Designing an antibody against an immunity protein 30 domain

The target is an immunity protein 30 domain-containing protein from Komagataeibacter xylinus, and the sequence used may be just one domain of it. The site is a mostly helical surface bordered by loops, including the N-terminal stretch.

Target sequence: MIYEGPRDMTDQEIEAVLSDSAAGARRRIEAVLSAIYYGECEWAGDILIKEFSRADEDERISLCILSGTYYLMRKTTYRIRESLALAKAFHKTVNKQIPYAEGTVQDCIEELEHCMKIFGKK

The starting antibody Fv: VH: QVQLVQSGAEVKKPGASVKVSCKASGYISILDVSHWVRQAPGQGLEWMGNIIFLFNKANYAEKFKNRVTMTRDTSISTAYMELSRLRSDDTAVYYCARSTMSSGILYWGQGTLVTVSS VL: DIVMTQSPLSLPVTPGEPASISCRSSQNLLYNGFFTYLEWYLQKPGQSPQLLIYKASRRYSGVPDRFSGSGSGTDFTLKISRVEAEDVGVYYCFQDLQLPLTFGQGTKVEIK

Heavy-chain residues carry the prefix H:, light-chain residues L:, and target residues no prefix. Numbering is sequential along each chain and follows no antibody scheme. All structures and binding outcomes here are computational estimates, and none has been measured. Each round is compared with the working design, the best one up to that point.

Problem: Round 1 tries L:Tyr31→Trp in CDR-L1. What does a larger aromatic ring do here?

Solution: Predicted binding is about the same, and the mutation is not kept. Tyrosine rests against Ile2, while tryptophan reaches Leu72 as well. The larger ring fits, but its extra contact brings no evident benefit.

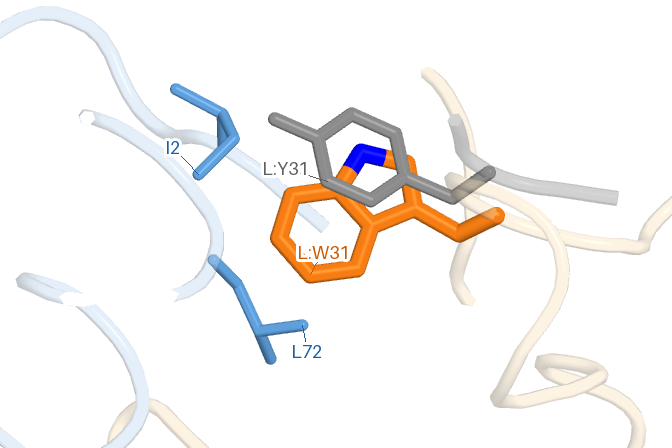
L:Tyr31→Trp beside Ile2 and Leu72, with the old side chain in gray, the new one in orange and target residues in blue. Each close-up shows one of several predicted models, with close polar atoms joined by dashes; some don't hold up in repeat predictions, and the text doesn't count them.

Problem: What follows from L:Lys55→Tyr in CDR-L2?

Solution: The variant is expected to be a far weaker binder and is discarded. Lysine forms a salt bridge with Glu111, which a neutral tyrosine cannot do. The variant cannot be placed reliably on the target, so its contacts are unknown, but losing a positive charge beside an acidic patch is a plausible cause.

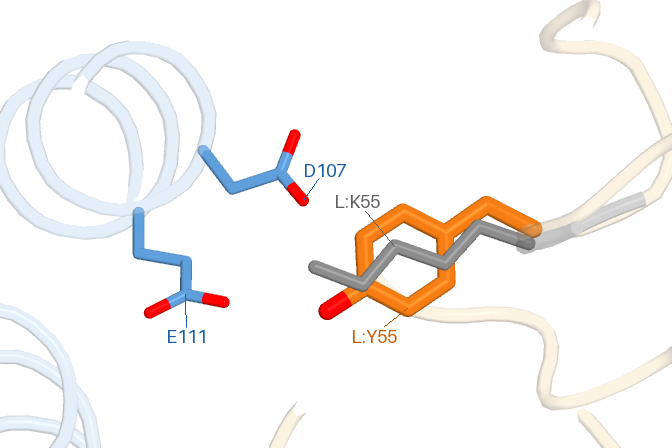
L:Lys55→Tyr near Asp107 and Glu111, with the variant laid onto the earlier design's pose.

Problem: How does H:Ser102→Arg in CDR-H3 fare?

Solution: It is predicted to strengthen binding and enters the working design. Serine packs only against Ile65. Arginine keeps that contact, packs against and hydrogen-bonds to Thr69, and forms a salt bridge with Glu111. Its long chain and charged tip seem to suit a surface where hydrophobic and acidic residues lie close together.

Elsewhere, H:Tyr27 gains contact with Ile98, and H:Ser29 and H:Tyr107 with Tyr100, while H:Lys57 loses its salt bridge to Glu4.

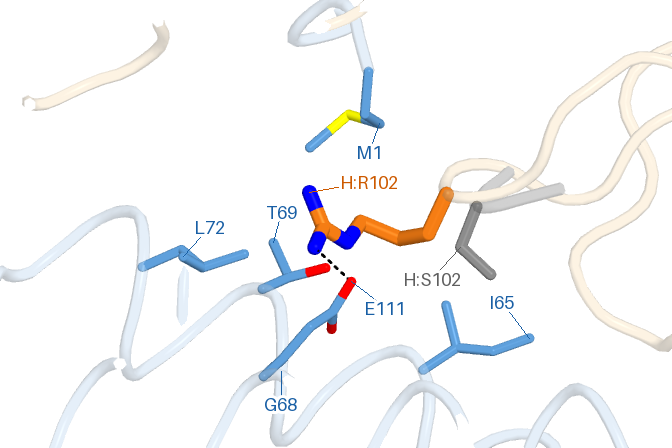
H:Ser102→Arg with Ile65, Thr69 and Glu111.

Problem: Round 4 combines H:Met101→Leu + L:Phe35→Ile, in CDR-H3 and CDR-L1. What is the result?

Solution: The pair is superior by the score, and both mutations are carried forward. H:Met101 lies against Leu33, whereas leucine lies against Tyr3. L:Phe35 touches Leu72, Glu111 and His114, and isoleucine keeps only Leu72. Compact, branched side chains may fit more comfortably, but the contacts do not clearly explain the gain, and neither mutation can be credited alone.

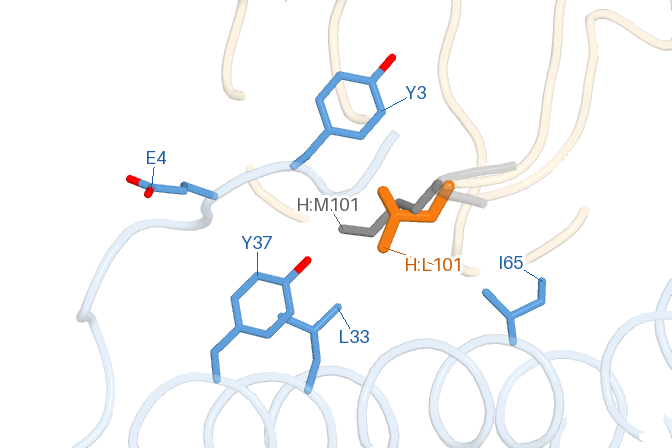
H:Met101→Leu with Tyr3 and Leu33.

Problem: What happens with H:Ile52→Leu + H:Arg102→Asn, in CDR-H2 and CDR-H3?

Solution: Together they are predicted to weaken binding, so both are dropped. H:Leu52 packs against Tyr3 just as isoleucine does. H:Asn102 only grazes the target, giving up the Ile65 packing, the Thr69 hydrogen bond and the Glu111 salt bridge. A backbone hydrogen bond to Met1 is lost at L:Asp96, while one appears at H:Leu101. The loss of arginine is the likelier cause, though this round cannot separate the mutations.

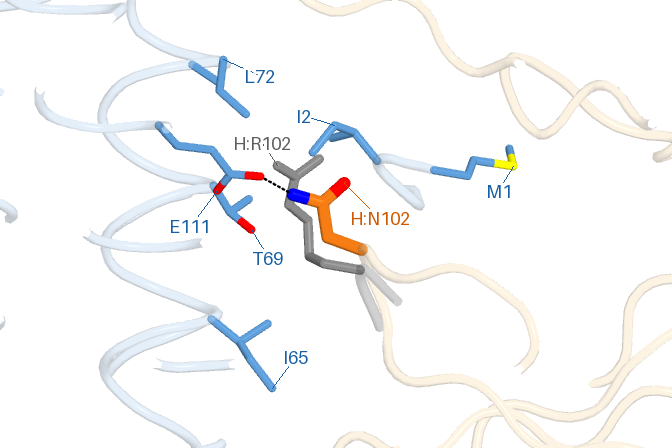
H:Arg102→Asn with Ile65, Thr69 and Glu111.

Problem: Does removing a CDR-H2 side chain, with H:Asn59→Gly, make a difference?

Solution: The variant is inferior by the score, and asparagine stays. Asparagine only brushes Tyr3, and glycine makes no lasting contact. So small a change explains little, although glycine's flexibility may loosen this part of the antibody.

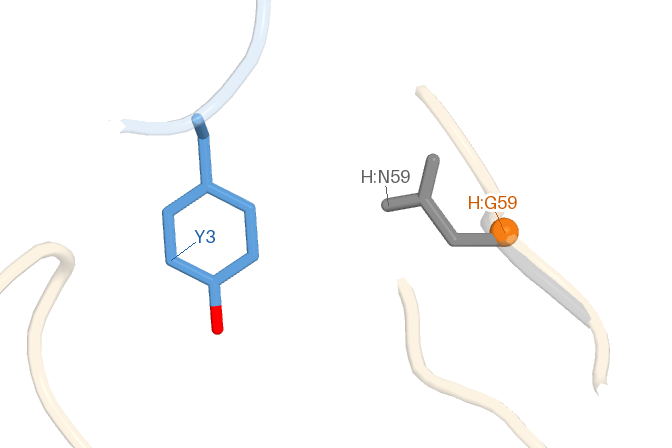
H:Asn59→Gly near Tyr3.

Problem: Round 7 tests H:His35→Leu at the end of CDR-H1. How does it compare?

Solution: A weaker binder is expected, and the mutation is set aside. Histidine's faint contact with Tyr3 disappears, even as L:Tyr31 gains Leu72 and L:Lys55 gains a salt bridge with Asp107. These contacts do not account for the result. Histidine may help support the neighboring loops.

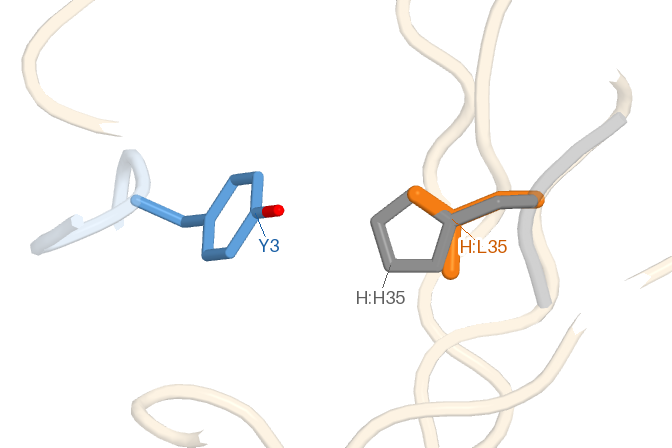
H:His35→Leu near Tyr3.

Problem: What does L:Ser61→Arg do at the end of CDR-L2?

Solution: The score is essentially unchanged, and so is the working design. Serine makes no stable contact, and arginine only skims Lys96, which carries the same charge. L:Ile35 picks up Glu111, but the added arginine finds no acidic partner.

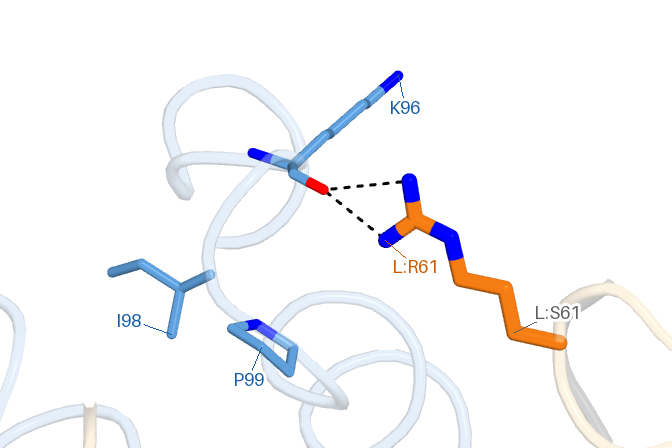
L:Ser61→Arg near Lys96, Ile98 and Pro99.

Problem: How does methionine compare with leucine in H:Leu106→Met, in CDR-H3?

Solution: The two are expected to bind about equally well, so leucine remains. Both pack against Tyr100, suggesting that either hydrophobic chain can cover this ring. A new contact between L:Phe34 and Cys115 makes no apparent difference.

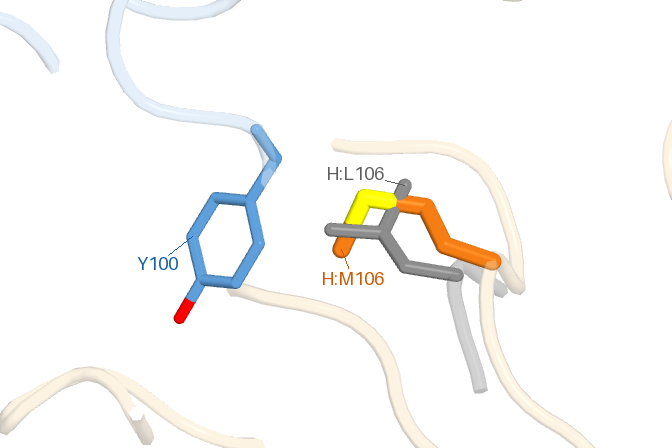
H:Leu106→Met with Tyr100.

Problem: Next door, what comes of H:Tyr107→Thr?

Solution: Little change in binding is predicted, and tyrosine is retained. Packing against Tyr100 gives way to a hydrogen bond with it, and H:Val2 now touches that residue too. The new interactions appear to offset the lost ring.

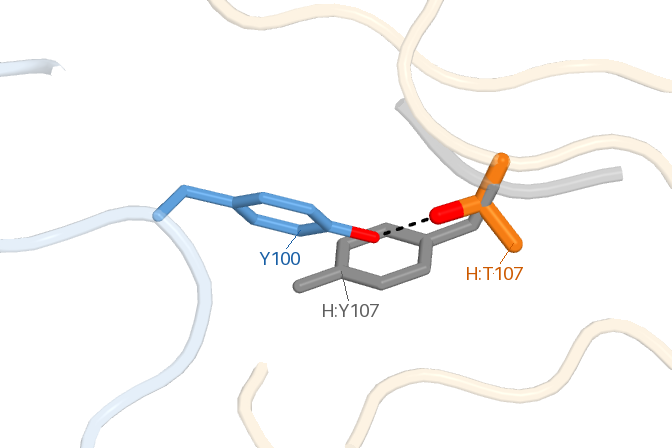
H:Tyr107→Thr with Tyr100.

Problem: Round 11 returns to CDR-H2 with H:Asn59→His. What does this substitution bring?

Solution: It ties, roughly, by the score and is not adopted. Histidine packs against Tyr3, which asparagine scarcely reaches. Unlike glycine it is tolerated, but the closer contact offers no clear advantage.

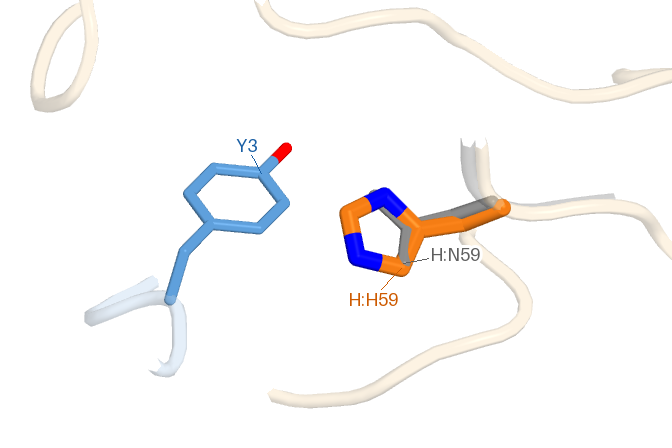
H:Asn59→His with Tyr3.

Problem: What does H:Arg102→Asn do by itself?

Solution: It is predicted to weaken binding, and arginine stays. The Ile65 packing, Thr69 hydrogen bond and Glu111 salt bridge vanish again, as does the backbone bond between L:Asp96 and Met1. New packing by H:Val33, L:Tyr31 and L:Asn32 does not compensate. This mutation alone could therefore explain round 5, probably because asparagine is both short and uncharged.

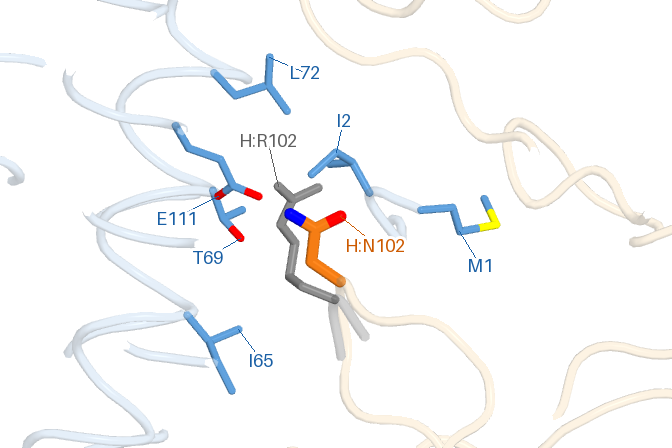
H:Arg102→Asn with Met1, Ile65, Thr69 and Glu111.

Problem: How does the design respond to H:Lys57→Gln in CDR-H2?

Solution: Expected binding hardly moves, and the mutation is left out. By now lysine is only in marginal contact with Glu4, and glutamine hydrogen-bonds to that residue's backbone. A charge that is not engaged in a salt bridge seems dispensable here.

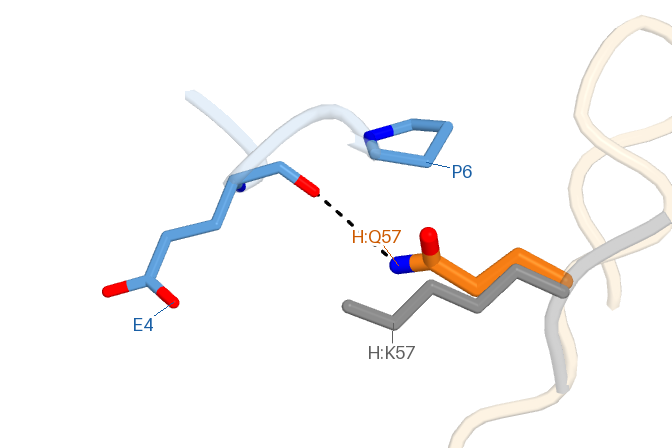
H:Lys57→Gln with Glu4 and Pro6.

Problem: Round 14 pairs H:Asn59→Leu + L:Gln98→Met, in CDR-H2 and CDR-L3. What is their effect?

Solution: The combination is inferior by the score and is abandoned. Leucine packs against Tyr3, while methionine loses glutamine's slight contact with Met1. H:Lys57 even regains its salt bridge with Glu4. The contacts leave the decline unexplained, and either replacement of a polar side chain could be responsible.

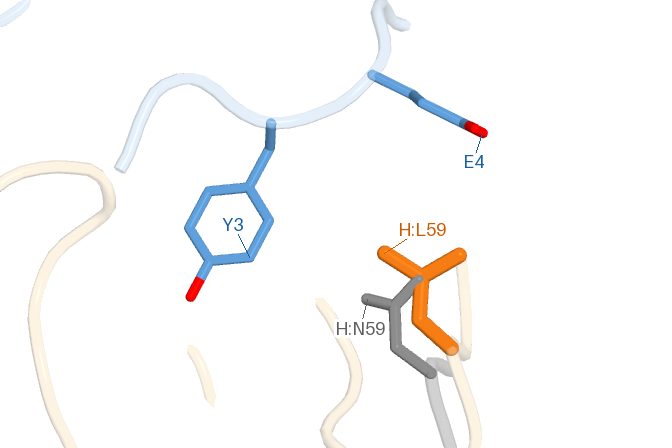
H:Asn59→Leu with Tyr3 and Glu4.

Problem: What is the outcome of L:Phe34→Val in CDR-L1?

Solution: The variant is expected to be a stronger binder and becomes the working design. Phenylalanine packs against Leu72, His114 and Ile118. Valine keeps these, adds Cys115 and Phe119, and hydrogen-bonds to His114 through its own backbone. Nearby, L:Tyr31 gains Leu72 and L:Asn32 gains Lys75. The smaller side chain probably lets the loop settle closer into this largely hydrophobic patch.

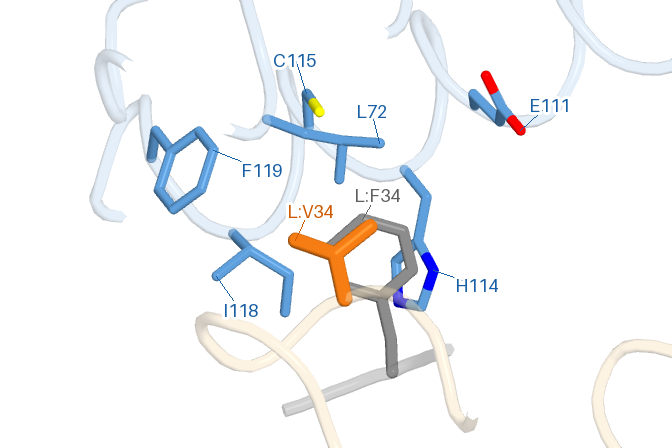
L:Phe34→Val with Leu72, His114, Cys115, Ile118 and Phe119.

Problem: What do H:Asn50→Thr + H:Arg102→Lys, in CDR-H2 and CDR-H3, do together?

Solution: Predicted binding stays about level, and neither is kept. Threonine loses asparagine's hydrogen bond to Tyr3. Lysine gives up the Ile2 contact and the Thr69 hydrogen bond, but packs along Ile65, Gly68 and Thr69 and preserves the Glu111 salt bridge. Tyr100 loses heavy-chain contacts and gains L:Tyr60. The result suggests that a long, positive side chain is what matters at H:102, though the two mutations could mask each other.

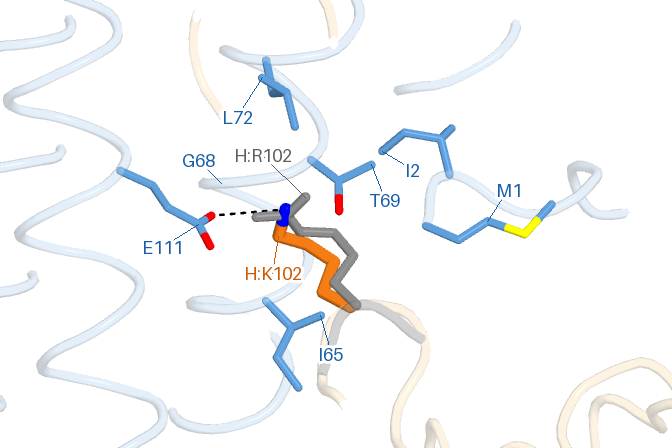
H:Arg102→Lys with Ile65, Gly68, Thr69 and Glu111.

The best design overall is the one from round 15, carrying H:Met101→Leu + H:Ser102→Arg + L:Phe34→Val + L:Phe35→Ile. It is expected to be a far stronger binder than the starting antibody, and its interface is predicted with confidence.

Final sequence: VH: QVQLVQSGAEVKKPGASVKVSCKASGYISILDVSHWVRQAPGQGLEWMGNIIFLFNKANYAEKFKNRVTMTRDTSISTAYMELSRLRSDDTAVYYCARSTLRSGILYWGQGTLVTVSS VL: DIVMTQSPLSLPVTPGEPASISCRSSQNLLYNGVITYLEWYLQKPGQSPQLLIYKASRRYSGVPDRFSGSGSGTDFTLKISRVEAEDVGVYYCFQDLQLPLTFGQGTKVEIK

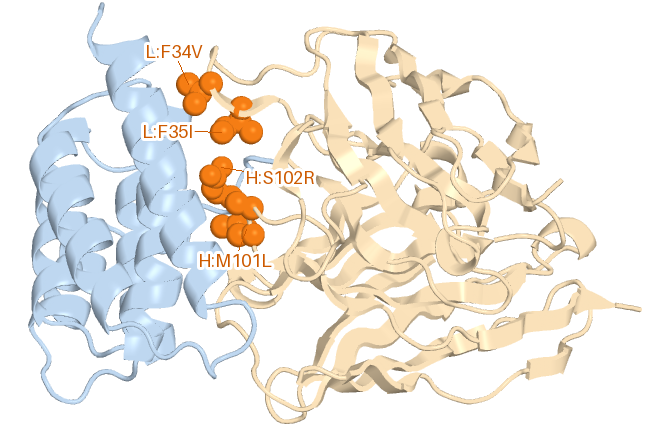
The final complex, with the target in pale blue, the binder in pale orange and side chains that differ from the start as orange spheres.

For this target, the predictions favor positive charge aimed at the acidic patch of Asp107, Glu110 and Glu111. L:Lys55 and a long basic side chain at H:102 pair with Glu111, while L:Arg58 pairs with the other two. They also favor a compact hydrophobic residue at L:34, where valine meets Leu72, His114, Cys115, Ile118 and Phe119. Leucine at H:101 and isoleucine at L:35 are supported as a pair.

The rest of the modelled interface relies largely on hydrophobic and aromatic side chains. H:Ile30 and H:Leu31 cover the surface around Ile29, H:Phe55 lies against Pro6 and Leu33, and H:Tyr27 meets Tyr100. All four go unmutated here. H:Ile52 packs against Tyr3, L:Asp96 hydrogen-bonds to the backbone of Met1, and H:106 and H:107 tolerate some variation beside Tyr100.

The predictions argue against tyrosine at L:55, a short neutral residue at H:102, glycine at H:59, leucine at H:35, and H:Asn59→Leu + L:Gln98→Met together. They give no reason to add bulk or charge merely to touch more of the target.